# Reading an antibody interface on a phage tail assembly chaperone

The target is a tail assembly chaperone from Caudoviricetes, the tailed bacteriophages, whose chaperones help build the phage tail. The site poses a mixed chemical problem. Helices present greasy side chains, among them Val33, Val37, Leu55, Val56 and Val87, while acidic residues such as Asp48, Asp81, Glu98 and Glu99 lie close by. A binder must bury the first group without wasting the charge and hydrogen-bonding capacity of the second.

The structures here were modelled, and whether a change helped, harmed or made no difference to binding was likewise computed, not measured.

Target sequence: MKNLVGKRVEKSVDFVGDQVVIRKLSVSEVMEVQKLVAEHGGVKEGDDPSNPMALVRGVIRLGVNGADELTDEDFDTFPIDELNTLVSAVLAFSGIGEEAAKEAEGN

Starting antibody, heavy and light variable domains: VH: QVQLKESGPGLVAPSQSLSITCTVSGFSLTDYPVNWVRQPPGKGLEWLGMIRGSGTTNYNSALKSRLSISKDNSKSQVFLKMNSLHTDDTARYYCAREYGWVISYWGQGTTLTVSS VL: DIQMTQSPASLSASVGETVTITCRASGNIVGLLAWYQQKQGKSPQLLVYYAKKLEDGVPSRFSGSGSGTQYSLKINSLQPEDFGSYYCQHDINLIATFGGGTKLEIK

Modelled complex:
Amino acid sequence: MKNLVGKRVEKSVDFVGDQVVIRKLSVSEVMEVQKLVAEHGGVKEGDDPSNPMALVRGVIRLGVNGADELTDEDFDTFPIDELNTLVSAVLAFSGIGEEAAKEAEGN
Amino acid sequence: QVQLKESGPGLVAPSQSLSITCTVSGFSLTDYPVNWVRQPPGKGLEWLGMIRGSGTTNYNSALKSRLSISKDNSKSQVFLKMNSLHTDDTARYYCAREYGWVISYWGQGTTLTVSS
Amino acid sequence: DIQMTQSPASLSASVGETVTITCRASGNIVGLLAWYQQKQGKSPQLLVYYAKKLEDGVPSRFSGSGSGTQYSLKINSLQPEDFGSYYCQHDINLIATFGGGTKLEIK
Repeated sequence: MKNLVGKRVEKSVDFVGDQVVIRKLSVSEVMEVQKLVAEHGGVKEGDDPSNPMALVRGVIRLGVNGADELTDEDFDTFPIDELNTLVSAVLAFSGIGEEAAKEAEGN
Repeated sequence: QVQLKESGPGLVAPSQSLSITCTVSGFSLTDYPVNWVRQPPGKGLEWLGMIRGSGTTNYNSALKSRLSISKDNSKSQVFLKMNSLHTDDTARYYCAREYGWVISYWGQGTTLTVSS
Repeated sequence: DIQMTQSPASLSASVGETVTITCRASGNIVGLLAWYQQKQGKSPQLLVYYAKKLEDGVPSRFSGSGSGTQYSLKINSLQPEDFGSYYCQHDINLIATFGGGTKLEIK
């Protein structure tokens, strides 16, 4: 089991007409997403309560291969709908926003 | 100033179809998702579905076969269509703007009664 | 879809009391949870977003807490204007779900 430490579970998903590799978030990375959510927000009256881009970038940097090398400016070149779909794919692949697995009958 | 206002037929017979219009102002429909939520008399809130700035839609899985959400960006209008109405569809229907996974601006709602 | 189990369904309390409303998700939602207040005959109003962030203009006697699958709304020192219905809501960019609601009534 120790020889598997740091091994990632991955799959390819569509992004901007091409393919990117997403990773299932580790326990520590799920905790980091929770921290990102807890720290995000505080937009002033008359604007939205939050700008999602810091959260969007944070999740994608954790869950998409090569994305930790991207600048904030690089993220701004992508359509927001594509970025949102990619966030949802990372979270769903990691079991976030999904019902807990049903107990297997008979073990 | 962000505003949403629902308008609909008020009273519809069972088995007929519902069409409700959400007219928005103070923001562009290309920039913000709009959600539909209903509330039967004396009961809780039930999410129906949403339409994103791109026009992509998502629906409550229990109601998906009867729902259609569309919009006209140039008229600042979002449309909810529901087929095969039952008396159980009697409710107040709201549209609401979402941003960053937060639904913060709500219309006043419009009441639909499904009765023969 | 995520199920949101909200409790209690109804609650009687006096002005000046402290109350807590709870919401349990059927899977990890990483703090992507909001709380709404609805006064009779009115539209819902956002109180708390991202589990812990107060919406602008919400009194500091309201607080949200929780992580993972368990979340709470606490109202310190109830005021007459706090009576009404309360809903938790999860949104993960594709599907939203409301809890069953809590009616907070004057004792």

In the starting model, the heavy chain reached Asp48, Asp81 and the Leu55/Val56/Val87 patch. The light chain covered Val33 and Val37 and ran along the Gly97 to Ala100 stretch. This antibody was the first working design.

## 1. Heavy Ser54Gly with heavy Trp101Phe

Ser54, in CDR-H2, hydrogen-bonded to target Asp81. Trp101, in CDR-H3, lay against Leu55, Val56 and Val87. The first mutant replaced both, trimming one side chain to hydrogen and the other to a smaller aromatic ring.

The pair was predicted to weaken binding, so the working design stayed as it was. Gly54 still reached Asp81 through its backbone, but Phe101 only grazed Leu55 and Asn84. Lost hydrophobic contact at position 101 is a likely reason, though the two changes were not separated.

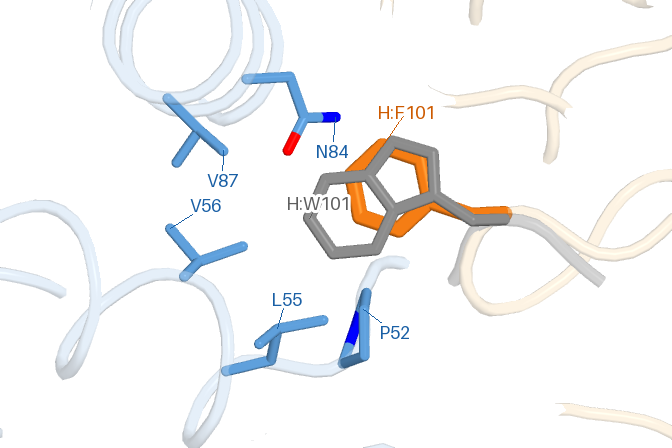
Heavy Trp101Phe, with the old side chain in gray, the new one in orange and target residues Pro52, Leu55, Val56, Asn84 and Val87 in blue. These views use one predicted model apiece and draw its polar contacts as dashes; the text counts only contacts that most of the models share.

## 2. Light Asn28Arg with light Tyr50Asn

Asn28, in CDR-L1, shared a backbone-to-backbone hydrogen bond with target Gly97. Tyr50, in CDR-L2, rested on Val37 and His40. This mutant put a long positive side chain at 28 and a short polar one at 50.

It was predicted to weaken binding greatly, and the working design was kept. Arg28 held the backbone bond and leaned on Ile96, while Asn50 touched Val37 and Gly41 and bonded to the Gly41 backbone. Losing an aromatic ring beside Val37 may have cost more than the new polar bond returned, but either change could be responsible.

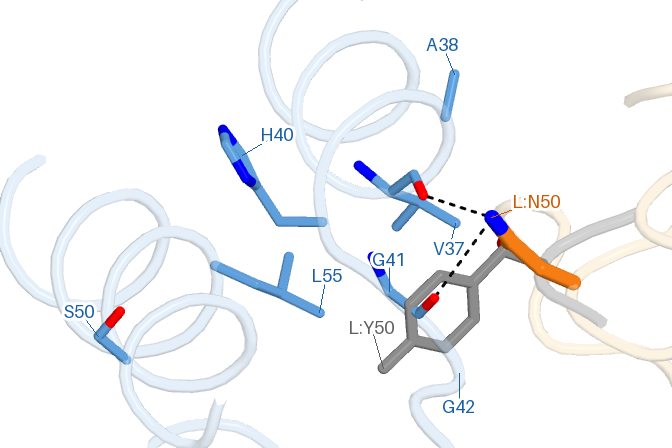
Light Tyr50Asn, drawn with target residues Val37, Ala38, His40, Gly41, Gly42, Ser50 and Leu55.

## 3. Light Leu32Arg

Leu32, in CDR-L1, packed against target Val37, one greasy side chain on another. A single change put arginine there.

The mutant was predicted to weaken binding greatly and was not carried forward. The model could not place Arg32 reliably, so there are no new contacts to interpret. The probable cause is the cost of bringing a charged group to a hydrophobic spot.

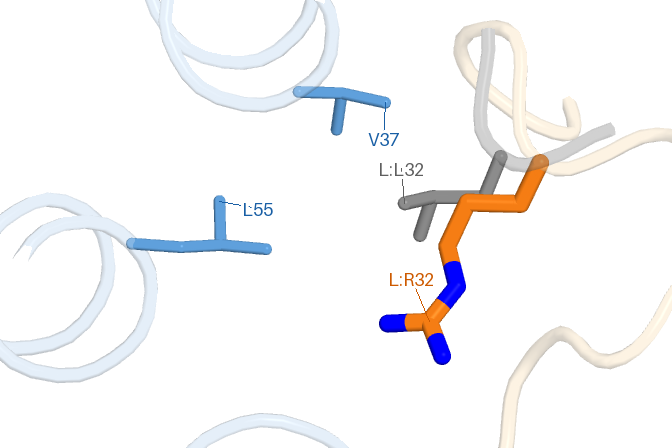
Light Leu32Arg, drawn with target residues Val37 and Leu55.

## 4. Heavy Tyr32Trp with heavy Val102Ala

Tyr32, in CDR-H1, hydrogen-bonded to target Asp48, and Val102, in CDR-H3, sat against Pro49. The mutant enlarged the first side chain and cut back the second.

The pair was predicted to weaken binding, leaving the working design unchanged. Trp32 made only slight contact with Asp47, and Ala102 had no lasting contact. Heavy Arg97 gained a salt bridge with Asp47, evidently without making up the difference. Lost contact at both positions fits the result, but their shares cannot be divided.

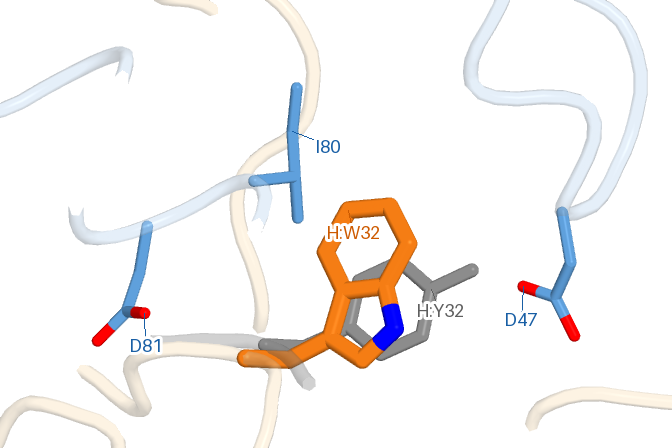
Heavy Tyr32Trp, with the old binder laid onto the new pose and target residues Asp47, Ile80 and Asp81 drawn.

## 5. Light Gly31Ser

Gly31, in CDR-L1, made only a faint contact with target Val37. The change added a small hydroxyl-bearing side chain.

This mutant was predicted to weaken binding, and glycine stayed in the working design. Ser31 actually touched Val37 more firmly than glycine had. More contact was not better contact here, perhaps because a polar group was pressed against a hydrophobic one.

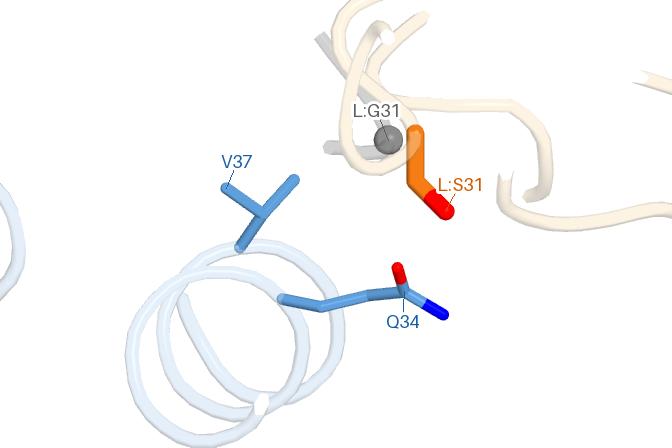
Light Gly31Ser, drawn with target residues Gln34 and Val37.

## 6. Light Tyr50Met

Tyr50 was tested again, this time alone. Its ring covered Val37 and His40, and methionine would keep much of the bulk but lose the aromatic ring and hydroxyl.

The change was predicted to weaken binding, so tyrosine was retained. Met50 still covered Val37 and added Gly41 and Gly42, and light Lys53 bonded to the Gly41 backbone. Meanwhile, heavy Tyr99 lost its contact with Pro52. Hydrophobic bulk alone seems not to replace tyrosine, whose ring and hydroxyl may both matter.

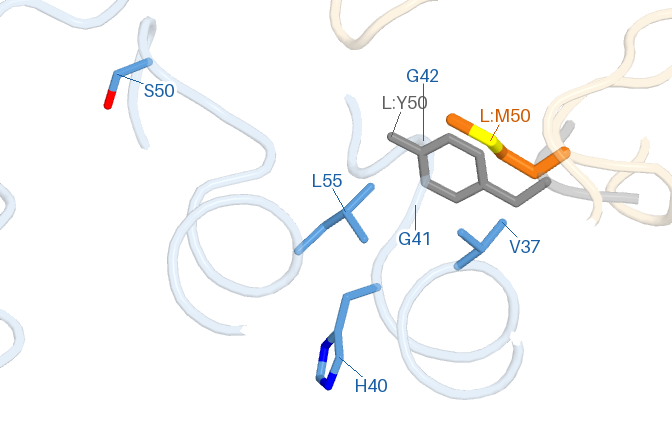
Light Tyr50Met, drawn with target residues Val37, His40, Gly41, Gly42, Ser50 and Leu55.

## 7. Light Gly27Arg with light Ile92Thr

Gly27, in CDR-L1, brushed Glu98 and Ala100. Ile92, in CDR-L3, lightly touched Ser88, Ile96 and Gly97. The mutant brought a positive charge toward the acidic stretch and made position 92 more polar.

Predicted binding was essentially unchanged, and the working design stood. Arg27 formed a salt bridge with Glu99 and a hydrogen bond to the Gly97 backbone, while the backbone of Thr92 bonded to Ser88. Light Asp1, however, now sat near Glu98, and repulsion between these like charges may have offset some of the gain.

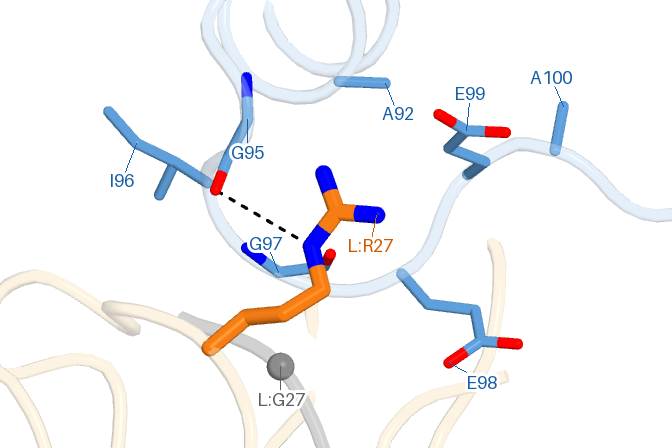
Light Gly27Arg, drawn with target residues Ala92, Gly95, Ile96, Gly97, Glu98, Glu99 and Ala100.

## 8. Heavy Tyr32Glu with heavy Trp101Met

Tyr32 still bonded to Asp48, and Trp101 still covered Leu55, Val56 and Val87. Here the first became acidic and the second a flexible, non-aromatic side chain.

The pair was predicted to weaken binding greatly and was set aside. Neither new side chain could be placed with confidence. Glutamate near Asp48 would be expected to suffer charge repulsion, but the test does not show how much of the loss came from methionine.

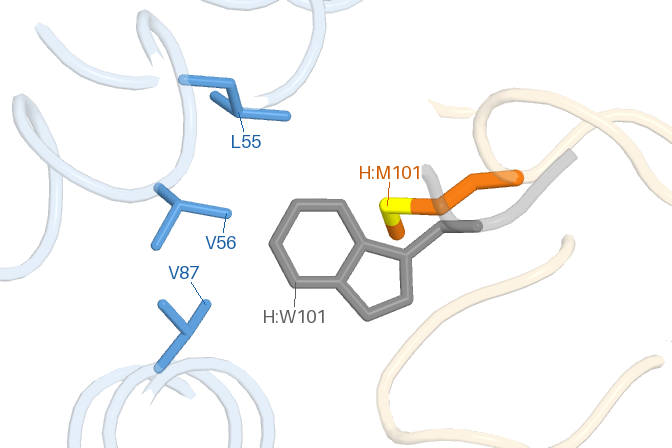
Heavy Trp101Met, drawn with target residues Leu55, Val56 and Val87.

## 9. Light Val30Gln

Val30, in CDR-L1, nestled among target Val33, Gln34 and Ile96. The change swapped it for a longer, polar glutamine.

The mutant was predicted to weaken binding greatly, so valine remained. The model gave no dependable position for Gln30. A polar side chain probably pays too much to be buried beside Val33 and Ile96.

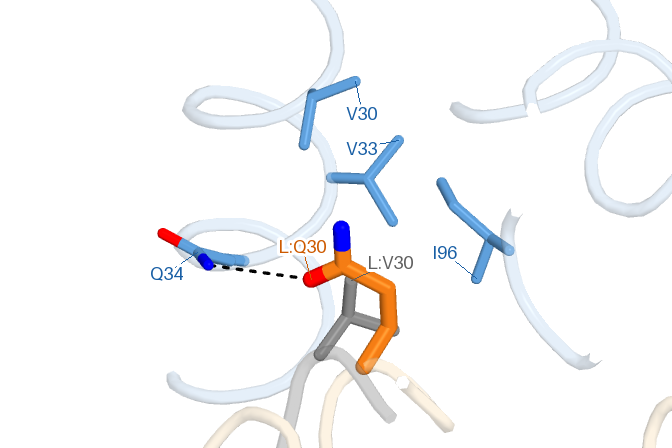
Light Val30Gln, drawn with target residues Val30, Val33, Gln34 and Ile96.

## 10. Heavy Tyr99Asp with light Leu94Lys

Tyr99, in CDR-H3, lay against target Asp48 and Pro52, and Leu94, in CDR-L3, against Ser88. Both changes introduced charge, one negative and one positive.

Predicted binding stayed about level, and the working design was not replaced. Asp99 kept no steady contact, and Lys94 only skimmed Thr85 and Ser88. Elsewhere, light Asn93 bonded to Glu98 and the Gly97 backbone, and the backbone of heavy Gly53 bonded to Asp81 as Ser54 let go. These new polar contacts may have balanced the losses.

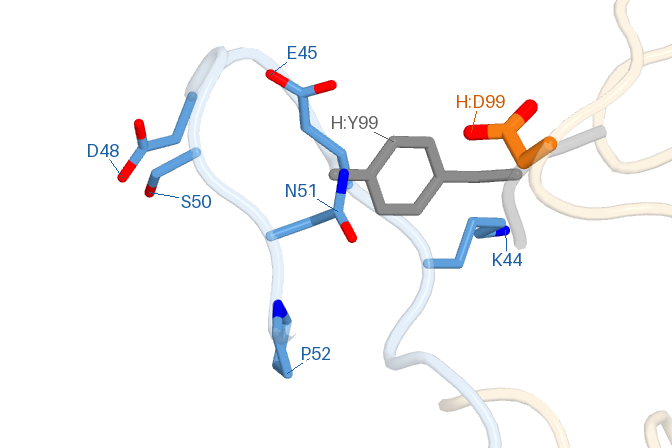
Heavy Tyr99Asp, drawn with target residues Lys44, Glu45, Asp48, Ser50, Asn51 and Pro52.

## 11. Light Asn93Gly

Asn93, in CDR-L3, made glancing contact with target Asn84 and Ser88. This change removed its side chain altogether.

The mutant was predicted to strengthen binding and became the new working design. Its contacts do not explain why: Gly93 barely met Ser88, and heavy Ser54 lost its bond to Asp81.

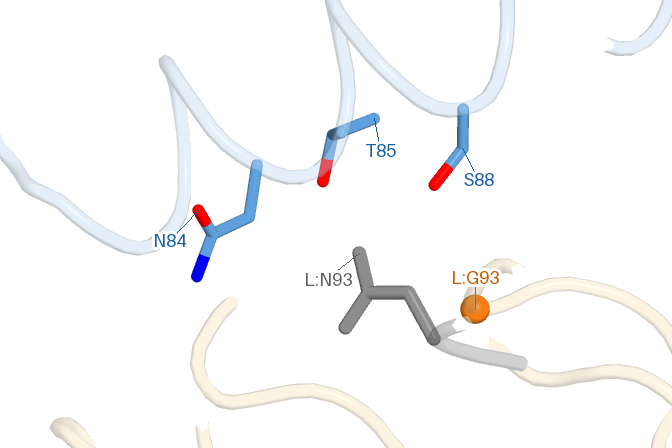
Light Asn93Gly, drawn with target residues Asn84, Thr85 and Ser88.

## 12. Heavy Trp101Phe with heavy Ser104Asp

In the new working design, Trp101 covered Leu55, Val56, Asn84 and Val87 and bonded to Ser88. Ser104, also in CDR-H3, just touched Pro49. Phenylalanine returned at 101, now partnered by an acidic residue at 104.

This pair was predicted to strengthen binding, and both changes were carried forward. Phe101 kept Asn84 and Val87, Asp104 came near Lys44, and light Tyr50 gained Leu55. The opposite charges of Asp104 and Lys44 may have helped, but the contact was faint, and the model also lost a bond from light Tyr49. The contacts alone do not settle the matter.

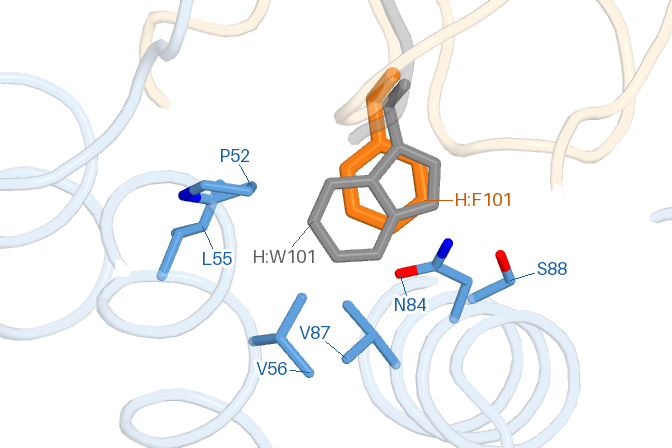
Heavy Trp101Phe, drawn with target residues Pro52, Leu55, Val56, Asn84, Val87 and Ser88.

## 13. Heavy Gly100Phe with light Asp91Asn

Neither Gly100, in CDR-H3, nor Asp91, in CDR-L3, had a steady target contact. One change added a large aromatic ring, and the other removed a negative charge.

The mutant was predicted to strengthen binding and became the working design. Phe100 met Pro52, Met53, Val56, Ile80 and Asn84, heavy Tyr32 moved onto Ile80, and heavy Arg52 engaged Thr85. Asn91 still touched nothing. The hydrophobic surface covered by Phe100 is the likeliest reason, though the pair was never split.

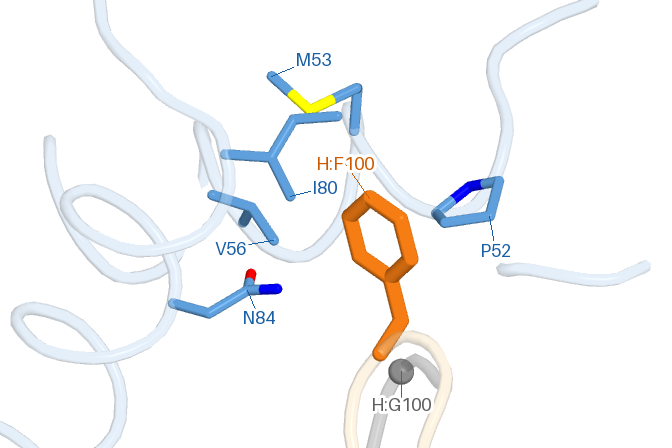
Heavy Gly100Phe, drawn with target residues Pro52, Met53, Val56, Ile80 and Asn84.

## 14. Heavy Tyr32Leu with heavy Phe101Met

Tyr32 now rested on Ile80, and Phe101 on Asn84 and Val87. The mutant replaced both rings with aliphatic or flexible side chains.

Predicted binding was nearly unchanged, so the working design kept its aromatics. Leu32 only brushed Ile80, whereas Met101 covered Val87 and Leu91. Both replacements stayed hydrophobic, which may be why the pair was tolerated.

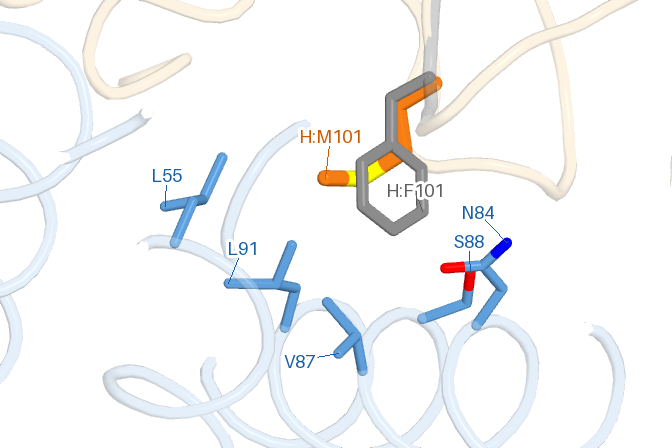
Heavy Phe101Met, drawn with target residues Leu55, Asn84, Val87, Ser88 and Leu91.

## 15. Light Asn28Gln

Asn28 now bonded to target Gln34 as well as sharing its backbone bond with Gly97. Glutamine offered the same amide group on a longer arm.

The change made no clear difference to predicted binding, and asparagine stayed. Gln28 kept the Gly97 bond and reached target Val30, while the backbone of light Gly68 bonded to Gln34. Similar chemistry probably explains the similar result.

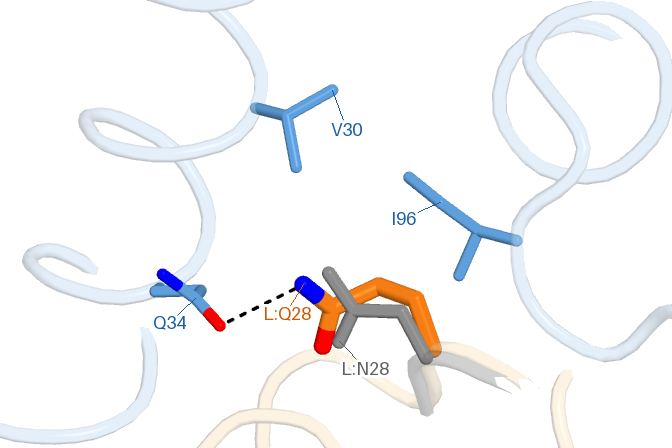
Light Asn28Gln, drawn with target residues Val30, Gln34 and Ile96.

## The overall best design

The best design was the mutant that introduced Phe100. Relative to the start, it carried heavy Gly100Phe, Trp101Phe and Ser104Asp and light Asp91Asn and Asn93Gly. Its predicted binding was much stronger than that of the starting antibody.

Final sequence, heavy and light variable domains: VH: QVQLKESGPGLVAPSQSLSITCTVSGFSLTDYPVNWVRQPPGKGLEWLGMIRGSGTTNYNSALKSRLSISKDNSKSQVFLKMNSLHTDDTARYYCAREYFFVIDYWGQGTTLTVSS VL: DIQMTQSPASLSASVGETVTITCRASGNIVGLLAWYQQKQGKSPQLLVYYAKKLEDGVPSRFSGSGSGTQYSLKINSLQPEDFGSYYCQHNIGLIATFGGGTKLEIK

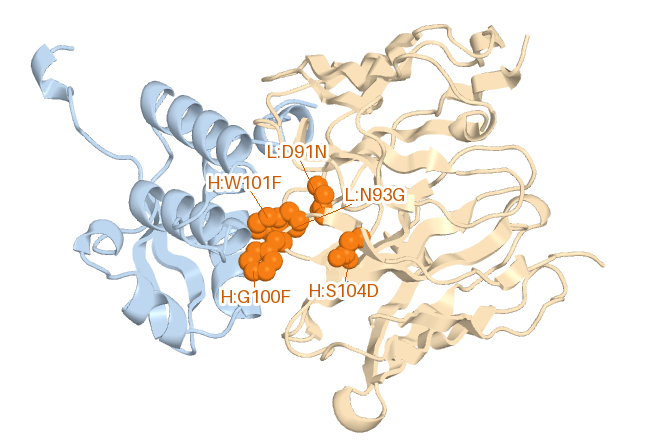
The whole final complex, with the target in pale blue, the binder in pale orange and the side chains that differ from the start as orange spheres.

## What this target wants from a binder

The predictions favor a greasy light-chain core. Val30 against Val33 and Ile96, and Leu32 against Val37, each failed badly when replaced singly by a polar or charged residue. Light position 50 favors tyrosine over methionine, and asparagine also fared poorly there, though alongside another change. Small is favored at light 31 and 93, where glycine outranked serine and asparagine respectively. Light 28 accepts either asparagine or glutamine.

On the heavy chain, the predictions favor a large aromatic at 100 to cover Pro52, Met53, Val56 and Ile80, with the caveat that it arrived together with light Asp91Asn. Position 101 suits a hydrophobic side chain, but the best one depends on its surroundings: phenylalanine appeared in both a weaker and a stronger pair, and methionine in both a much weaker and a neutral one. At 32, tyrosine or leucine looks safer than glutamate, again judged only from pairs.

What to avoid is polarity or charge pushed into the valine-rich patch, and negative charge brought toward the target's acidic residues. Positive charge seems tolerable at the rim, as with light Arg27 near Glu99, but that salt bridge brought no clear predicted gain. A new contact is a reason to look closer, not proof of better binding.